Client: The target is a SET domain-containing protein from Pontiella: MPNMHKLEVRDSRIHGKGVYAIEPIDKGAKIGTYHGHRTEEDDTYVLWVTDEDGVEYGVNGYTNLKFLNHSCEPNAEFDGEELHALRAIDPGDEITFHYGNLFVEWLESEK

The starting binder is a nanobody, numbered sequentially along its chain: EVQLVESGGGLVQAGGSLRLSCAASGSIRNSLLRRWYRQAPGKQRELVASINSKGRTIYVDSVKGRFTISRDNAENTLYLQMNSLKPEDTAVYYCWDLSPSINAREYWGQGTQVTVSS

Backbone model:
């Protein structure tokens, strides 16, 4: 399934592959949707989402957004399965979001 | 659904040994970080030992030299070998797992009681 904006996966300066904007994205704009198969099982590309009733489910992603990297100062955030820009994103910028405090704890444990 | 199940707790005399096991079910195969916590009556839950994906371990000072955390990735099982047990080790012991999902998720066991008598 396609995302709302044209994006590109390339080698990242952060880690491995990353997702990059190839057109301008305005602050607050919907960048795309984390498309995947619903699951109750965990895996590398699963995004955990809480629905409006407070029920948690996983989305095992299969599109370009699965390559999104972590940043402690991200330019995007998820609202459910939808990714939104926290600020204007220029073409060529890497799009990032915050993976959560537990991921940060894991990063510290790897030092 | 991922479940963590502890076993191996019980009553033991001071100076004795116990080995706790924590079996994980479901898709939690390449866990990023695994830990043991404990909670004694009237106290806050505290970290006991931690092991990361590369096998690096950390222990709270009160158990260093006595407890050993280890993992068996083939069996998807976490262990805590507890030697030279003291009454102050009496607590409910919980296993904990950090899964590899994109927005990382923690899992807790239900706990196993360890009671060390004098």
């Amino acid at each position: 399934m396609p995302n709302m904006h044209k994006l590109e996966v390339r080698d990242s300066r952060i880690h491995g592959k990353g997702v990059y904007a190839i057109e301008p994205i305005d602050k607050g704009a919907k960048i795309g949707t984390y498309h995947g198969h619903r699951t109750e099982e965990d895996d590398t590309y699963v995004l955990w989402v809480t629905d409006e009733d407070g029920v948690e489910y996983g989305v095992n992603g299969y599109t370009n957004l699965k390559f999104l990297n972590h940043s402690c100062e991200p330019n995007a955030e998820f609202d459910g399965e939808e990714l939104h820009a926290l600020r204007a994103i220029d073409p060529g910028d890497e799009i990032t979001f915050h993976y959560g405090n537990l991921f940060v704890e894991w990063l510290e444990s790897e030092k | 659904e991922v479940q963590l199940v502890e076993s191996g707790g019980g009553l033991v005399q001071a100076g004795g040994s116990l080995r706790l096991s924590c079996a994980a079910s479901g898709s939690i195969r390449n866990s990023l970080l695994r830990r043991w916590y404990r909670q004694a009556p009237g106290k806050q839950r505290e970290l006991v030992a931690s092991i990361n994906s590369k096998g690096r371990t950390i222990y709270v000072d009160s158990v260093k030299g006595r407890f050993t955390i280890s993992r068996d990735n083939a069996e998807n099982t976490l262990y805590l070998q507890m030697n030279s047990l003291k009454p102050e080790d009496t607590a409910v012991y919980y296993c904990w797992d950090l899964s590899p999902s994109i927005n990382a998720r923690e899992y807790w066991g239900q706990g196993t009681q360890v009671t060390v008598s004098s």

Consultant: All structures and binding effects discussed here are computed predictions rather than measurements.

Client: Binder residue I58, in CDR2, has no steady contact with the target. Might you tell me if I58D is predicted to weaken binding?

Consultant: Predicted binding is no weaker, just about equivalent. The aspartate also makes no lasting contact, which probably explains why. The starting design remains the parent sequence, the best so far, on which each variant is built.

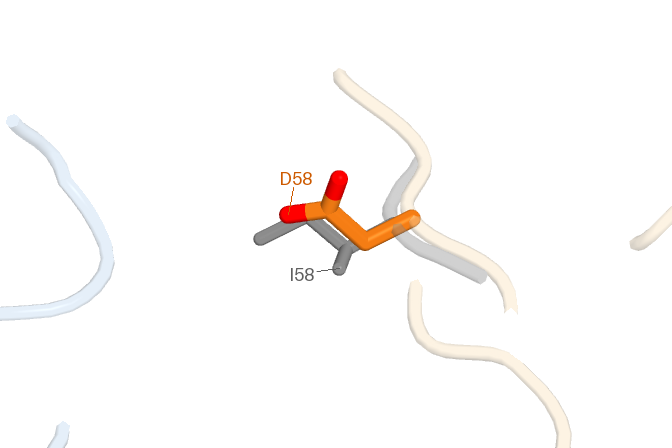
Close-up of I58D, with the old side chain gray and the new one orange; target residues, blue in close-ups, are too distant to appear here. The close-ups each come from a single predicted structure, whose polar contacts are dashed; the description keeps to bonds found in a majority of the models.

Client: In CDR3, N103 rests against target L47 and W48 and hydrogen-bonds to the W48 backbone. Is it true that N103I leaves predicted binding unaffected?

Consultant: No, binding is expected to drop. The variant cannot be placed reliably on the target. Isoleucine has no side-chain amide, so losing that hydrogen bond is a plausible cause.

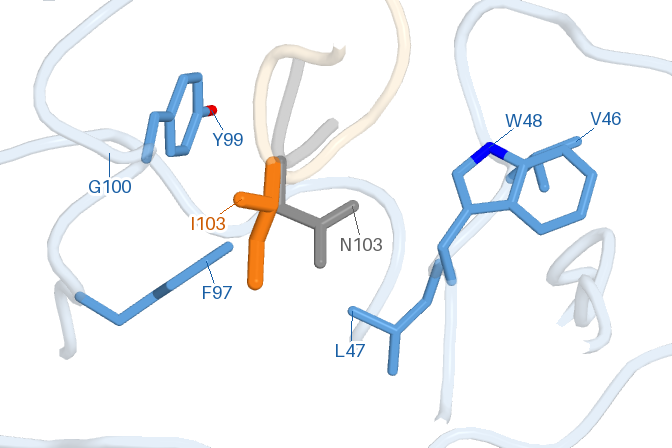
N103I among target residues including L47, W48, F97 and Y99.

Client: E106, also in CDR3, lies against target L102. Is the E106M variant predicted to be a poorer binder than the parent sequence?

Consultant: Yes, it is modelled as poorer. Its binding position is uncertain, so there are no dependable contacts to explain the loss.

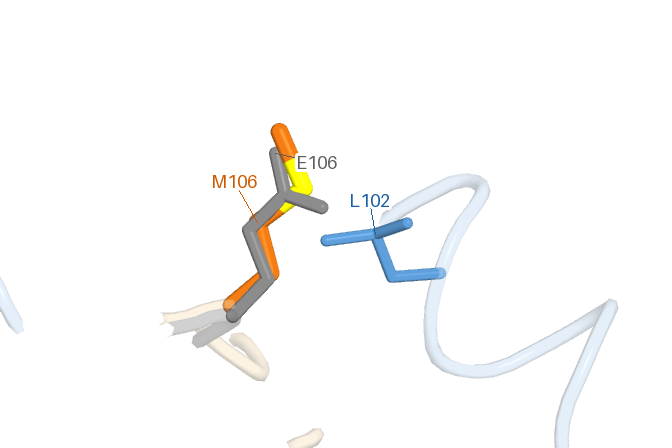
E106M beside target L102.

Client: Binder I102 nestles among target Y34, Y45, K66, F97 and Y99, with backbone hydrogen bonds to T44 and V46, while its neighbour N103 holds target L47 and W48. Do I102T and N103H together weaken predicted binding?

Consultant: Yes, the computed binding is weaker. T102 keeps only target T44 and Y99, H103 merely grazes the surface, and binder S101 lets go of target V46 and W48. Threonine is probably too small and polar for this largely aromatic pocket, though either substitution could be responsible.

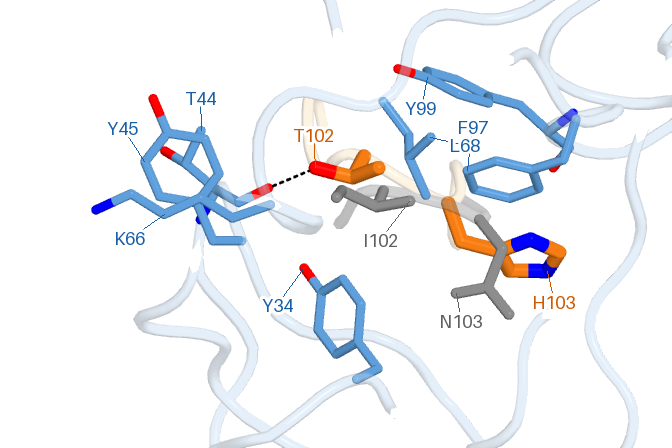
I102T and N103H with target residues including Y34, T44, Y45, F97 and Y99.

Client: Would E106Y, replacing the glutamate against target L102 with an aromatic ring, leave modelled binding unchanged?

Consultant: No, modelled binding falls, again without a reliable placement. Methionine and tyrosine both remove the charge and add hydrophobic bulk, and either effect might matter.

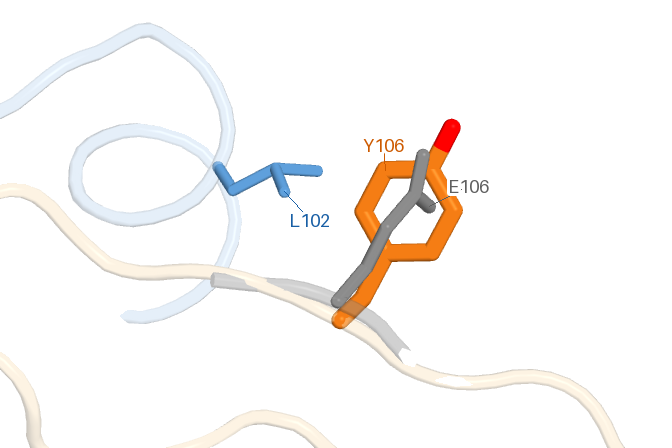
E106Y next to target L102.

Client: Binder I102 occupies the aromatic pocket, and A104 touches target F103. Is the variant with I102M and A104V expected to bind more poorly than the parent sequence?

Consultant: No, it is predicted to bind better, and it becomes the parent sequence. M102 keeps the backbone bonds and trades target Y99 for V46 and L47. V104 stays against target F103 and adds a backbone hydrogen bond with Y99, although binder S101 loses its bond to target W48. Flexible methionine may fit the pocket more closely, and valine offers more nonpolar surface, but neither can be credited alone.

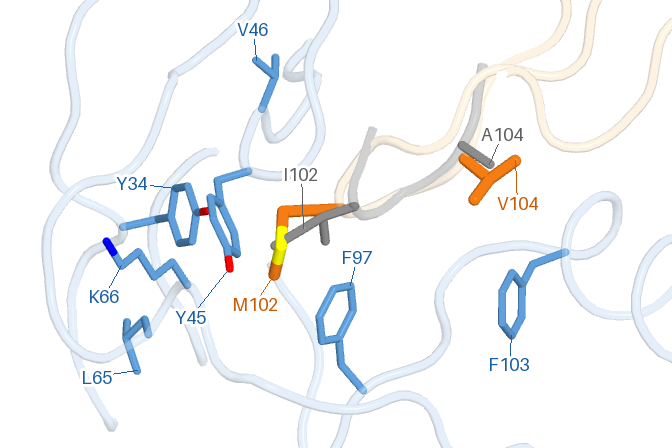
I102M and A104V with target residues including Y34, Y45, V46, F97 and F103.

Client: K54, in CDR2, has no stable partner on the target. I wonder whether K54R makes for a weaker binder in the predictions.

Consultant: It comes out about equivalent. R54 forms a salt bridge with target E110, but competition from water may leave that pairing worth little. The parent sequence keeps K54.

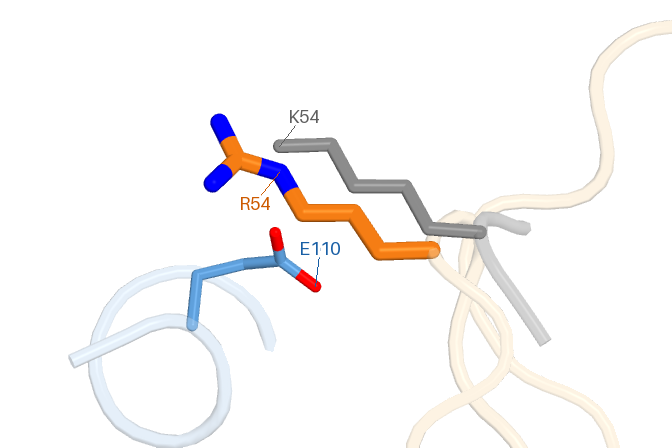
K54R near target E110.

Client: The adjacent binder residue, S53, also lacks a steady contact. Is predicted binding unaffected by S53T?

Consultant: No, predicted binding rises, and S53T is carried forward. T53 hydrogen-bonds to target E110 through both backbone and side chain. Binder N52 now leans on E110 too, while binder R56 bonds to the target's S109 backbone and binder R29 pairs with target D43. Binder L98 loses target W106. The branched threonine may steady CDR2 against the end of the target's helix.

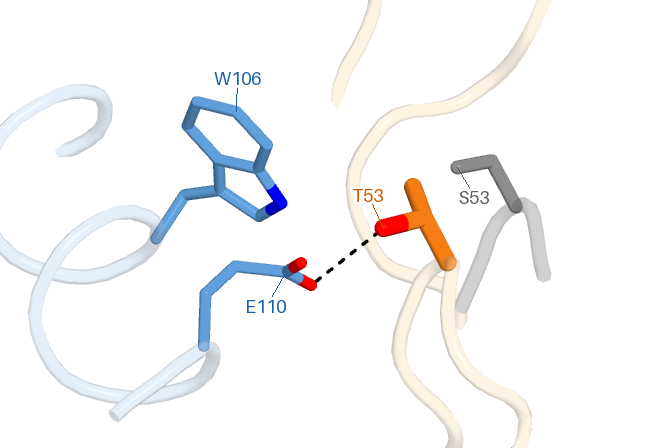
S53T with target W106 and E110.

Client: Binder R35 forms a salt bridge with target E105, and binder R105 forms one with target E56 while lying against W48. Is the variant with R35Q and R105T modelled as poorer than the parent sequence?

Consultant: Yes, it is a poorer binder in the predictions. Q35 has no lasting contact, and T105 touches and hydrogen-bonds to target W48 but loses E56. Removing positive charges opposite glutamates is the likely cost, though their shares cannot be separated.

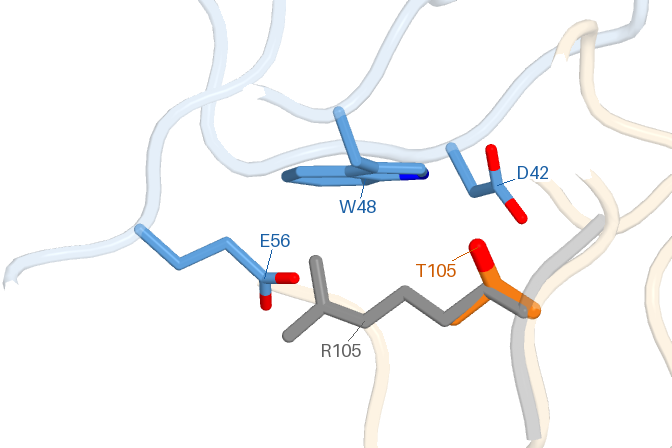
R105T with target D42, W48 and E56.

Client: Binder R56 bonds to the target backbone at S109 and K111, as N103 does at W48. Might R56E with N103Q weaken predicted binding?

Consultant: Yes, weaker binding is predicted. Q103 keeps the backbone bond and touches target L47, but no longer packs against W48. E56 of the binder disengages, N52 loses its hydrogen bonds to target S109 and E110, and the R35 salt bridge goes. A negative charge near target E110 may unsettle CDR2, though the longer glutamine could also contribute.

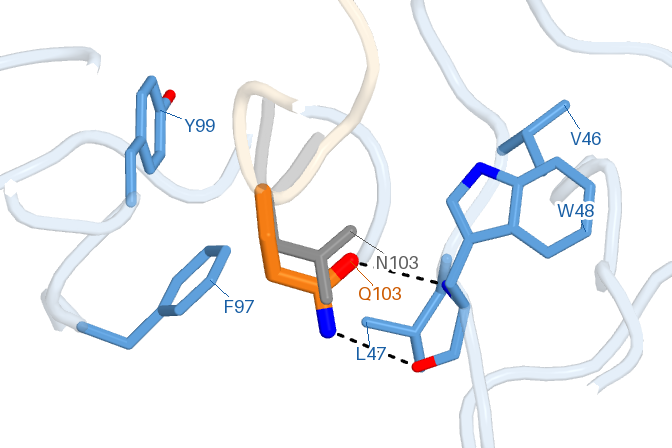
N103Q among target V46, L47, W48, F97 and Y99.

Client: G26, in CDR1, makes no consistent target contact. Is it true that G26Y has no predicted effect?

Consultant: No, computed binding drops. Y26 only brushes target E41 and D42, while binder R29 and R35 lose their salt bridges. The large ring may shift the loop without offering much in return.

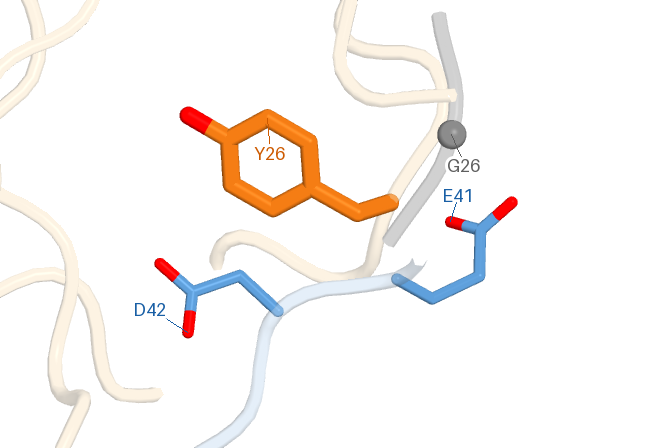
G26Y near target E41 and D42.

Client: Binder V104 touches target L102 and F103 and shares a backbone hydrogen bond with Y99. Is V104W predicted to bind more poorly than the parent sequence?

Consultant: Yes, it is expected to be poorer. W104 reaches target Y99, F103 and W106, but loses L102 and the backbone bond, and some CDR1 and CDR2 bonds disappear too. Tryptophan is probably too bulky to let the backbones meet.

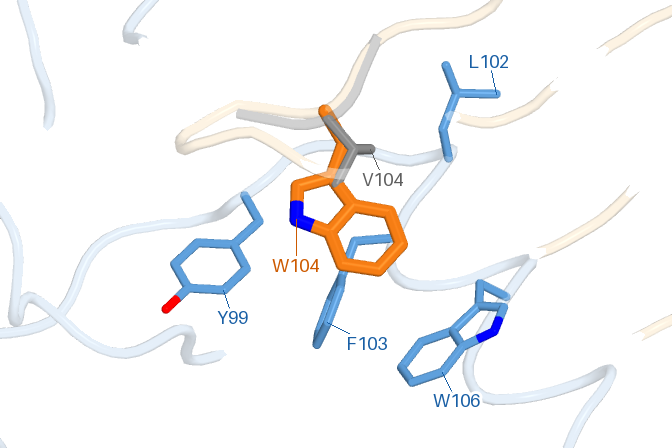
V104W with target Y99, L102, F103 and W106.

Client: In CDR1, L32 rests on target W106 and bonds to it through its own backbone, while binder M102 fills the aromatic pocket. Do L32I and M102I give a weaker modelled binder?

Consultant: Yes, modelled binding is weaker. I32 preserves the leucine's contacts, but I102 misses target Y34 and K66, and binder T53 loses its backbone bond to target E110. That hints at methionine filling the pocket better, although the pair does not isolate it.

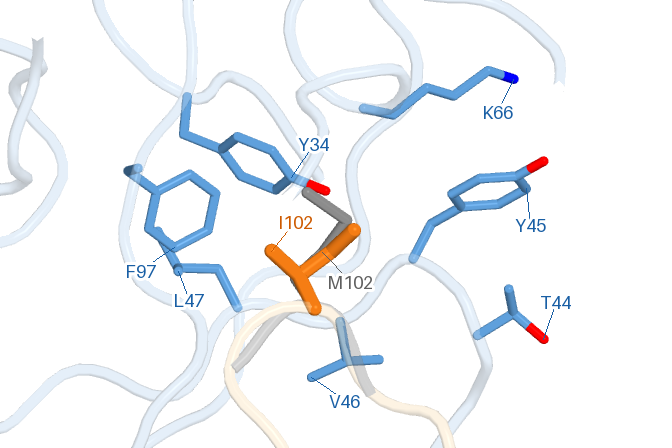
M102I among target residues including Y34, Y45, V46, L47, K66 and F97.

Client: Binder S101 sits against target V46, and N103 still holds target L47 and W48. Would S101F with N103I leave predicted binding as it is?

Consultant: No, predicted binding drops sharply, and no trustworthy bound arrangement emerges. N103I is unfavorable alone in an earlier parent sequence, and phenylalanine may add crowding against the target's strand.

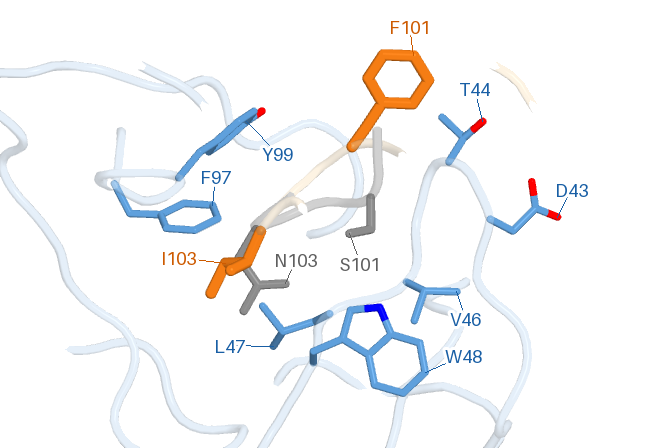
S101F and N103I with target residues including T44, V46, L47 and W48.

Client: Returning to binder G26, which has no steady contact, is G26A a poorer predicted binder than the parent sequence?

Consultant: No, it is computed to be about equivalent, so glycine stays. A26 skims target E40 and E41; binder S27 gains a backbone bond with target D42, while binder S101 loses target V46. The position seems to accept a methyl group more readily than a ring.

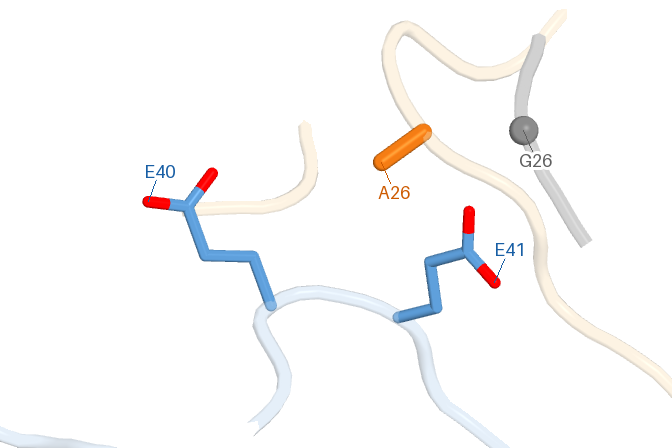
G26A near target E40 and E41.

Client: Binder L32 contacts target W106, and binder E106 contacts target L102. Could you tell me if L32F with E106A weakens predicted binding?

Consultant: Yes, the prediction is weaker binding. F32 adds target F103, but A106 hardly reaches L102, which binder V104 also loses, and the R29 salt bridge breaks. This fits a preference for glutamate at binder position 106, though F32 may share the blame.

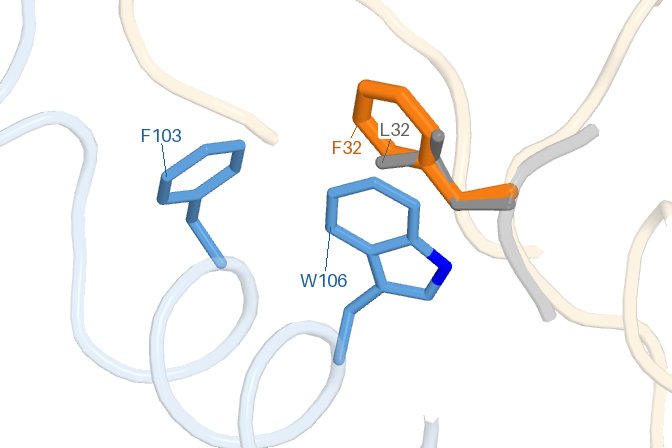
L32F with target F103 and W106.

Client: L98, in CDR3, leans on target L102. Is modelled binding indifferent to L98F?

Consultant: No, modelled binding falls steeply. F98 touches target L102, F103 and W106, so the contacts alone do not explain the loss. The rigid ring might crowd the helix.

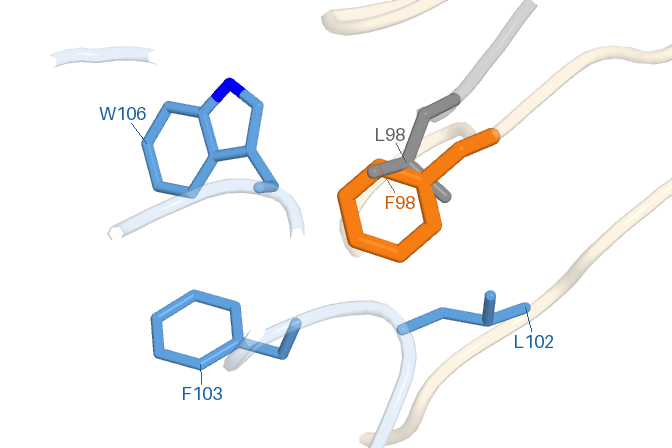
L98F with target L102, F103 and W106.

Client: P100, in CDR3, only grazes target D43 and T44. Is the P100K variant expected to be poorer than the parent sequence?

Consultant: No, it is predicted to be a far better binder, and the substitution is kept. K100 lies against target Y99 and F103. Binder R29 gains contacts with target D42 and D43, and binder L32 with target F103, although V104 gives up target L102 and the Y99 backbone bond. Lysine's long chain and positive tip may suit the aromatic rings, and removing proline may also free the loop.

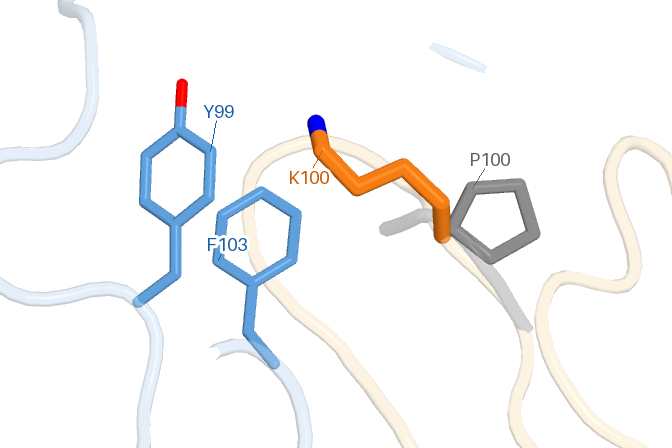
P100K with target Y99 and F103.

Client: Which design is best overall?

Consultant: The one carrying S53T, P100K, I102M and A104V has a confidently modelled interface and is predicted to bind far better than the start: EVQLVESGGGLVQAGGSLRLSCAASGSIRNSLLRRWYRQAPGKQRELVASINTKGRTIYVDSVKGRFTISRDNAENTLYLQMNSLKPEDTAVYYCWDLSKSMNVREYWGQGTQVTVSS

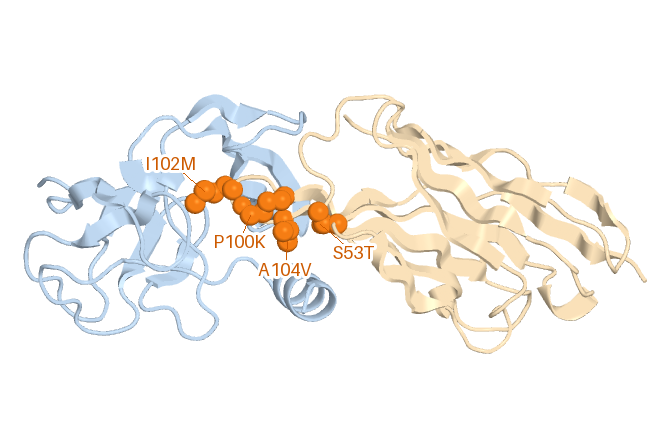
The whole final complex, with the target pale blue, the binder pale orange and the side chains that differ from the start as orange spheres.

Client: What does this target want from a binder?

Consultant: The predictions favor a CDR3 that pairs its backbone with target T44 and V46 and puts a flexible hydrophobic side chain, M102, into the pocket lined by target Y34, Y45 and F97. Around it they favor lysine at 100 against target Y99 and F103, a small S101, asparagine at 103 for the target's W48 backbone, and the moderately sized L98 and V104 against the helix. Binder E106 is preferred for reasons the contacts leave unclear.

Elsewhere, they favor L32 on target W106, and hydrogen-bonding N52, T53 and R56 facing target S109 to K111. Binder R35 and R105 supply positive charges opposite target E105 and E56. The evidence for binder positions 32, 35, 56, 101, 102 and 105 comes from paired substitutions, and for 52 from contacts alone, so it is less certain.

The predictions argue against aromatic bulk at binder positions 26, 98, 104 and 106, against isoleucine at 103, and probably against removing the interface arginines. Touching more of this target does not by itself improve predicted binding.